# Substitutions in a nanobody against a Flavobacteriales nuclear transport factor 2 family protein

Target sequence: MKPYLTPLKATALALCIALFACNAPTESTLPTSSGFSPEDGPVYFGSEASVQLVKDIDAAWAAEDMEQLASFFADTCVFDWYDGNRYEGPEGFIGRIMADTLDNDWDFQWAYSVDANLDEAGDWVHAGFDVVSSKDSVEVEHAWFQEWYYIEGGKVLYWYNMKGTRPN

Starting nanobody, numbered sequentially rather than by an antibody scheme: QVQLQESGGGLVQPGGSLRLSCAASGSIPSLKYMGWYRQAPGKQREQVATISLAGITKYADSVKGRFTISRDNAKNTVYLQMNSLKPEDTAVYYCNASTVVFFLRTTSSWGQGTQVTVSS

Every structure and binding outcome described here was predicted by computation, not measured.

## Trial 1: Leu31 to Ser and Ser52 to Arg

Changing the binder's Leu31 to Ser and Ser52 to Arg lowered predicted affinity sharply. Leu31, in CDR1, had grazed target Leu157, while Ser52, in CDR2, had hydrogen-bonded to target Glu152. Arginine may have been too long despite its complementary charge, but the variant could not be placed reliably.

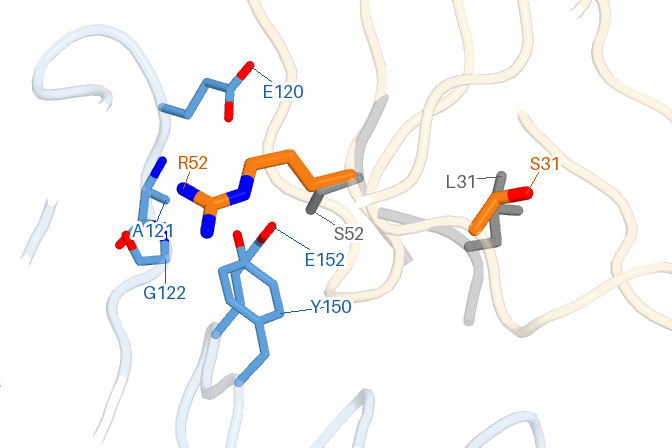
Ser52 to Arg and Leu31 to Ser, overlaid on the parent's pose near target Glu120, Tyr150 and Glu152, with old side chains gray, new ones orange and target residues blue. Throughout, dashed lines are the polar contacts of just the one model drawn; the text counts only contacts that most of the models share.

## Trial 2: Ser52 to Met and Leu104 to Ile

With Ser52 to Met and Leu104 to Ile, a much weaker binder was expected. Methionine lacks the hydroxyl suited to target Glu152, and isoleucine reshaped a CDR3 side chain that had rested against target Pro38, Val43 and Trp124. No dependable complex emerged, and either substitution could have been responsible.

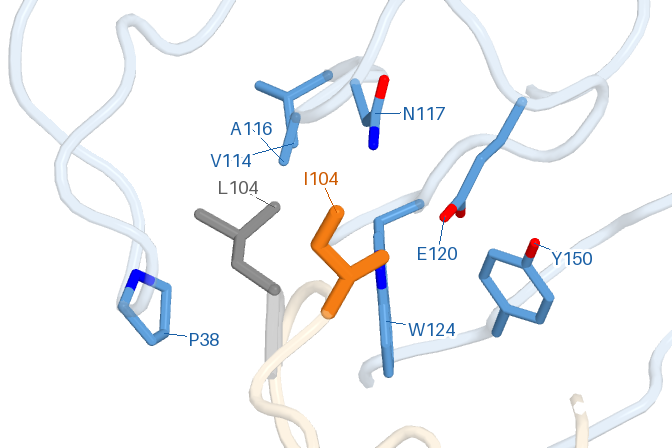
Leu104 to Ile, with target Pro38, Val114 and Trp124.

## Trial 3: Pro29 to Phe

Pro29 to Phe, in CDR1, caused a large fall in predicted affinity. Proline had lain against target Val78, whereas the variant's placement was uncertain. The loop, as it stood, perhaps could not accommodate the larger ring.

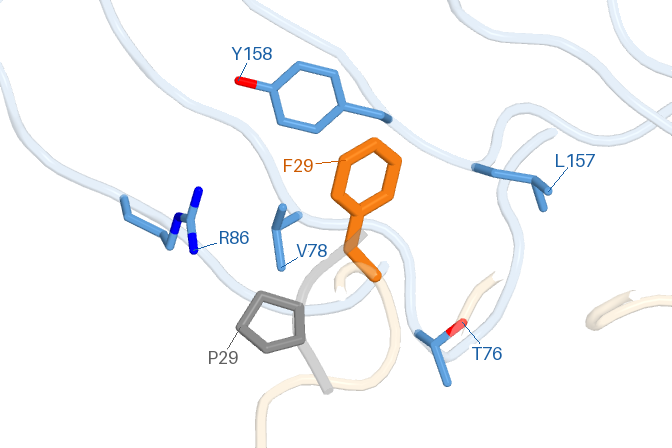
Pro29 to Phe, overlaid on the parent's pose near target Thr76, Val78 and Arg86.

## Trial 4: Leu31 to Ile and Leu104 to Asp

Predicted affinity fell steeply with Leu31 to Ile and Leu104 to Asp. No convincing binding mode was found. Burying a carboxylate among target Pro38, Val43 and Trp124 would probably be costly, although position 31 may have contributed.

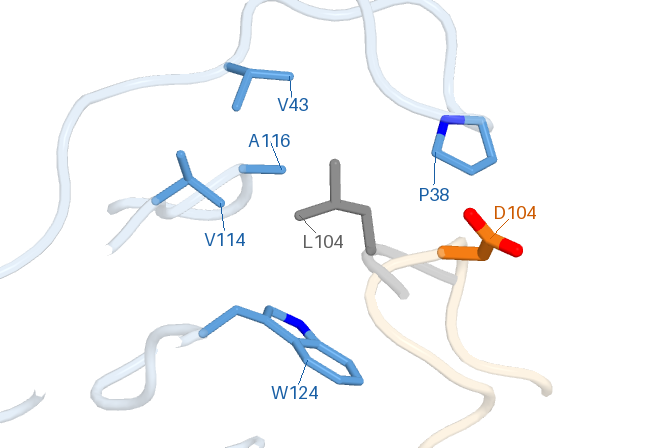
Leu104 to Asp, overlaid on the parent's pose near target Pro38, Val43 and Trp124.

## Trial 5: Leu31 to Met and Leu104 to Ile

Leu31 to Met with Leu104 to Ile was expected to give a far weaker binder. Both side chains stayed hydrophobic, yet the complex could not be modelled reliably, suggesting that shape mattered at one or both positions.

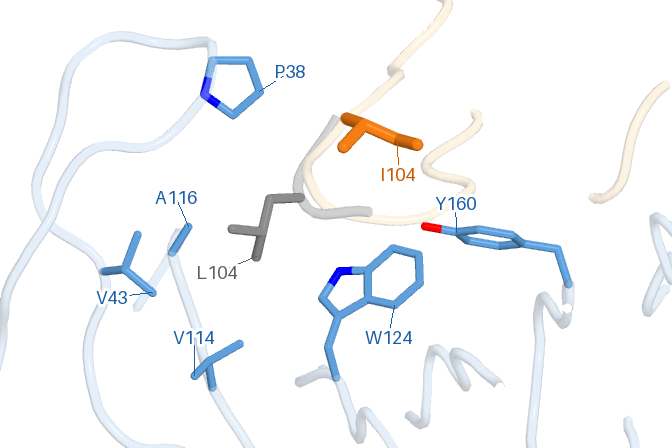
Leu104 to Ile, overlaid on the parent's pose near target Pro38, Val43 and Trp124.

## Trial 6: Val100 to Ile

Val100 to Ile, in CDR3, raised predicted affinity, and this variant replaced the starting design as parent. Like valine, isoleucine lay against Trp124, Tyr150 and Tyr158 on the target's strands, where its extra carbon probably filled space between the rings. Binder Ser30 also gained contact with target Val78.

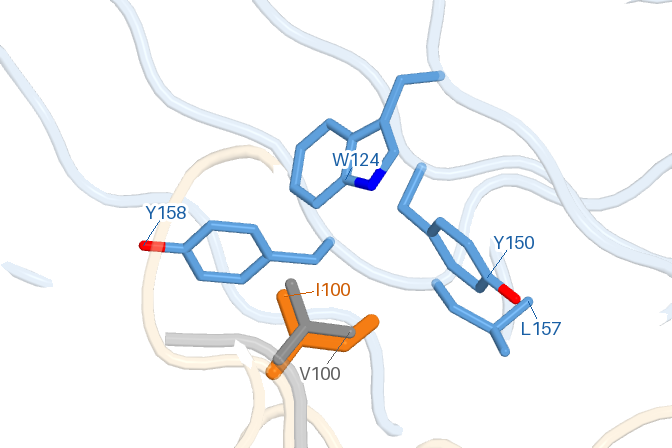
Val100 to Ile, with target Trp124, Tyr150 and Tyr158.

## Trial 7: Phe102 to Lys and Phe103 to His

Together, Phe102 to Lys and Phe103 to His lowered predicted affinity. Lys102 still touched target Tyr160 but lost Met162. His103 retained target Trp124, Trp148 and Tyr160, with a backbone hydrogen bond to the tyrosine, but lost Val114. Polar replacements plausibly suited this hydrophobic surface less well, though their effects were not separated.

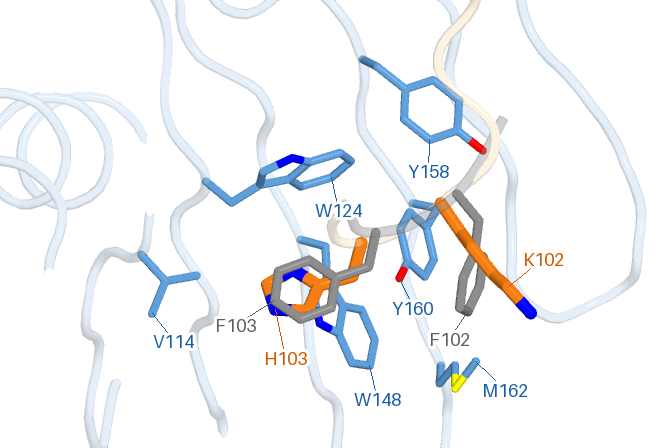
Phe102 to Lys and Phe103 to His, with target Val114, Trp148, Tyr160 and Met162.

## Trial 8: Lys58 to Ile

After Lys58 to Ile, in CDR2, predicted affinity fell a long way. Lysine had hydrogen-bonded to the backbone of Asp119 in a target loop, which an isoleucine side chain cannot do. That loss was a likely cause, although the variant's orientation remained unresolved.

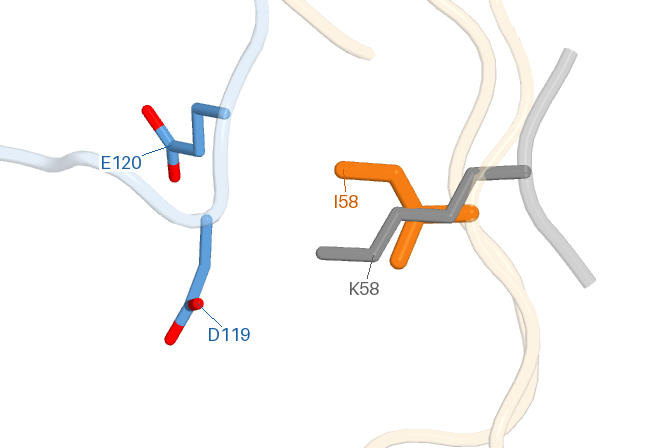
Lys58 to Ile, with target Asp119 and Glu120.

## Trial 9: Phe102 to Tyr

Phe102 to Tyr left predicted affinity about the same and was not kept. The ring stayed against target Tyr160 but lost Met162, suggesting that the methionine contact was dispensable.

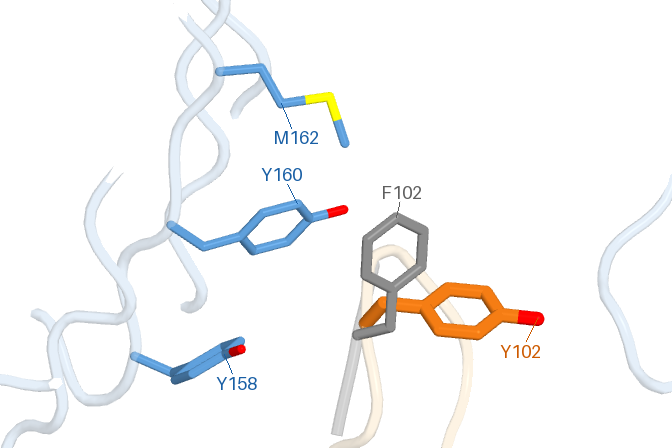
Phe102 to Tyr, with target Tyr158, Tyr160 and Met162.

## Trial 10: Leu31 to Tyr

A much weaker binder was expected from Leu31 to Tyr. Leucine had only brushed target Leu157, and the variant had no trustworthy placement, so contacts did not explain the result. The bulky ring may have disturbed CDR1 itself.

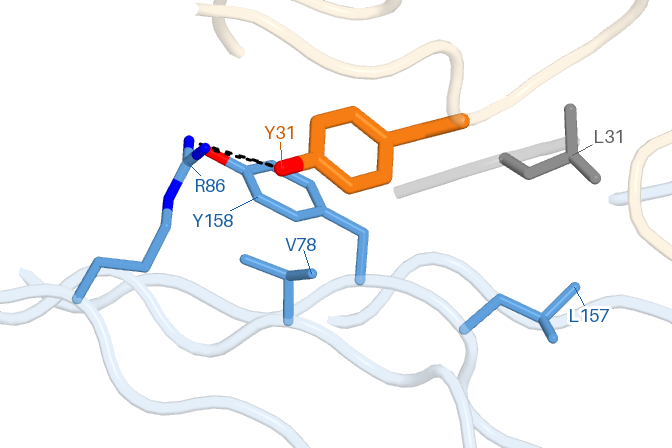
Leu31 to Tyr, with target Val78, Leu157 and Tyr158.

## Trial 11: Pro29 to Phe and Ser30 to Gly

Predicted affinity rose when Pro29 to Phe was paired with Ser30 to Gly, and both were carried forward. Proline had only skimmed target Val78 and Arg86 in this parent, whereas Phe29 covered Thr76, Val78 and Glu88. Gly30 traded serine's contacts with target Val78 and Tyr158 for a backbone-to-backbone hydrogen bond with Thr76, which binder Ile28 now also touched.

Glycine's flexibility may have made room for the ring that fared badly in trial 3, although the parent had also acquired Ile100 since then.

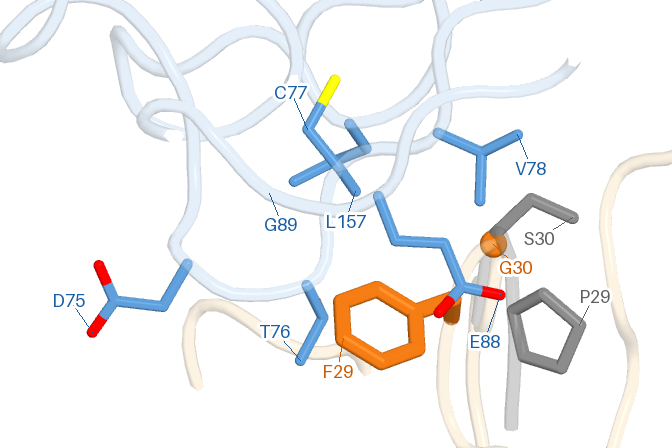
Pro29 to Phe and Ser30 to Gly, with target Thr76, Val78 and Glu88.

## Trial 12: Ile28 to Lys and Leu53 to Tyr

Ile28 to Lys with Leu53 to Tyr made little difference to predicted affinity, so the parent stayed. Lys28 preserved the contact with target Thr76. Tyr53 kept leucine's contact with target Leu157, adding Ala74, Lys155 and a backbone hydrogen bond to Glu152. Either these additions were worth little or Lys28 offset them.

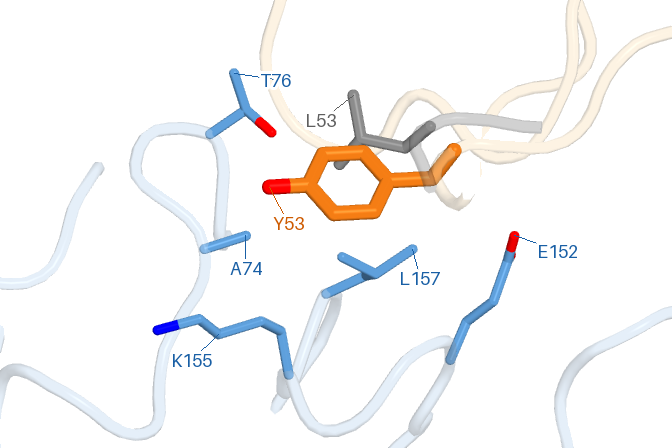
Leu53 to Tyr, with target Ala74, Glu152, Lys155 and Leu157.

## Trial 13: Phe29 to Lys

Phe29 to Lys was expected to yield a weaker binder. Lysine kept target Val78 and Glu88, forming a salt bridge with the latter, but target Thr76 lost its packing with binder residues 28 and 29 and its hydrogen bond to Gly30. Neither the charge pair nor a contact between binder Leu104 and target Val43 appeared to compensate.

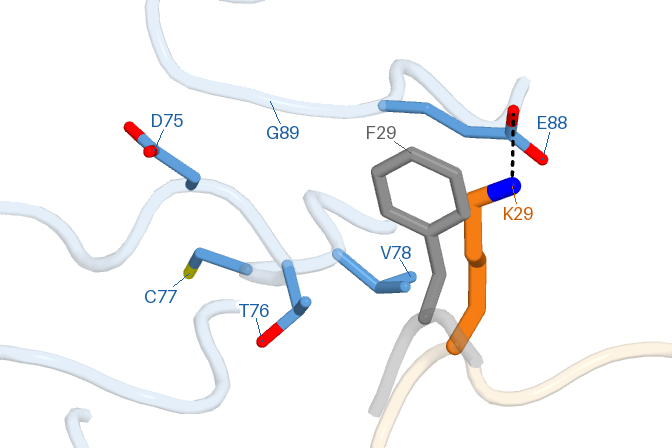
Phe29 to Lys, with target Thr76, Val78 and Glu88.

## Trial 14: Ile100 to Trp

With Ile100 to Trp, predicted affinity fell sharply. Tryptophan still met target Trp124, Tyr150 and Tyr158, but binder Phe102 lost target Tyr160, while binder Phe29 gained target Gly89. The indole probably overfilled the site and displaced part of CDR3.

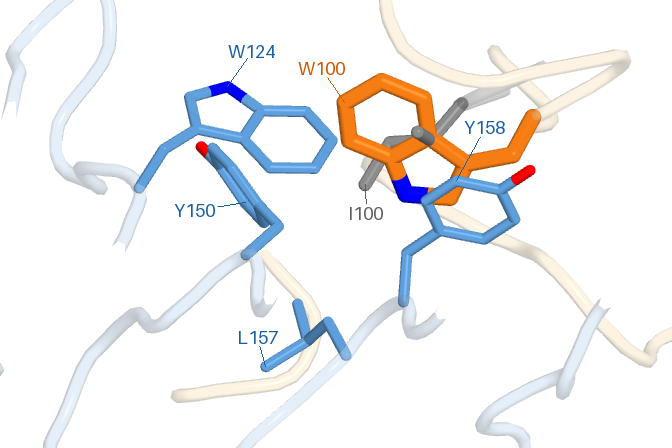
Ile100 to Trp, with target Trp124, Tyr150 and Tyr158.

## Trial 15: Leu31 to Val and Leu53 to Phe

The variant combining Leu31 to Val and Leu53 to Phe was expected to be a stronger binder and became the parent. Val31, like leucine, hardly reached target Leu157. Phe53 extended its position's packing from target Leu157 to Ala74, Glu152 and Lys155. The ring's broader coverage was a plausible cause, but neither substitution was tested alone.

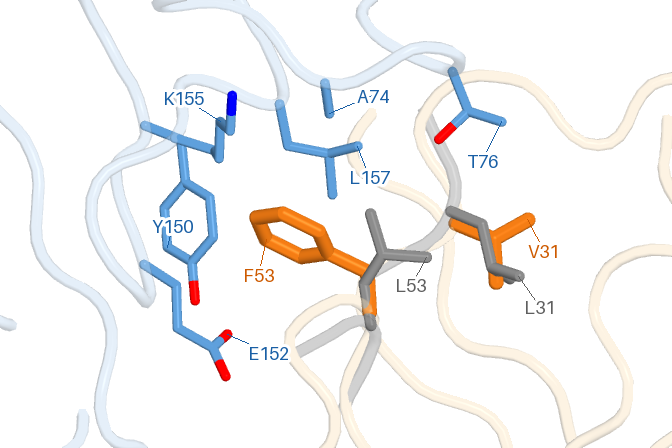
Leu53 to Phe and Leu31 to Val, with target Ala74, Glu152, Lys155 and Leu157.

## Trial 16: Phe103 to Pro

Phe103 to Pro raised predicted affinity and was retained. Phenylalanine had met target Val114, Trp124 and Trp148; proline sat against Trp148, Tyr158 and Tyr160. Binder Leu104 exchanged target Pro38 for Trp148, and binder Ile100 lost a contact with target Leu157. Proline stacks well on aromatic rings and may also have stiffened CDR3 in a suitable shape.

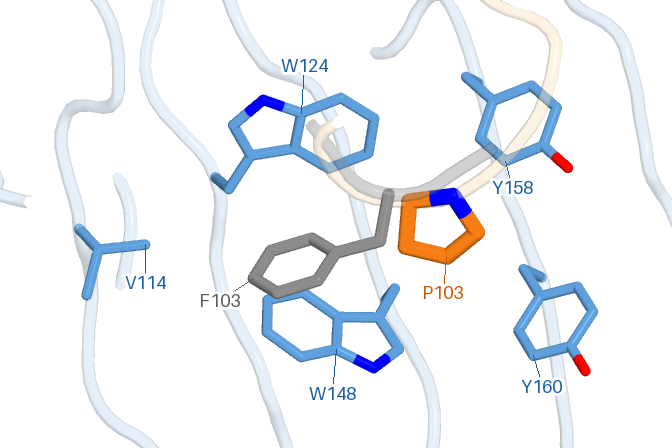
Phe103 to Pro, with target Trp148, Tyr158 and Tyr160.

## The resulting design

The best design carried Phe29, Gly30, Val31, Phe53, Ile100 and Pro103, and was expected to be a far stronger binder than the starting nanobody.

Final sequence: QVQLQESGGGLVQPGGSLRLSCAASGSIFGVKYMGWYRQAPGKQREQVATISFAGITKYADSVKGRFTISRDNAKNTVYLQMNSLKPEDTAVYYCNASTIVFPLRTTSSWGQGTQVTVSS

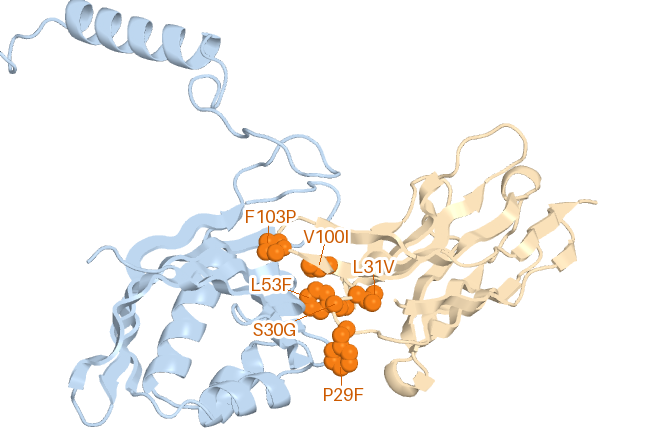
The final complex, with the target pale blue, the binder pale orange and side chains differing from the start as orange spheres.

## What this target wants from a binder

The predictions favored closely fitted hydrophobic CDR3 residues against the target's aromatic strands (Trp124, Trp148, Tyr150, Tyr158 and Tyr160): isoleucine at binder position 100, phenylalanine or tyrosine at 102, proline at 103 and leucine at 104. They also favored binder Phe29 paired with Gly30 beside target Thr76, and binder Phe53 paired with Val31 near target Leu157.

Polar links completed the modelled interface: binder Lys58 to the backbone of target Asp119, binder Ser52 to target Glu152, and the never-varied binder Lys32 to target Glu120.

The predictions argued against tyrosine at 31, tryptophan at 100, isoleucine at 58, lysine at 29, and Phe29 in the otherwise unchanged starting loop. Long side chains at 52, replacements of Leu104, and Lys102 with His103 also looked unfavorable, although that evidence came only from paired substitutions.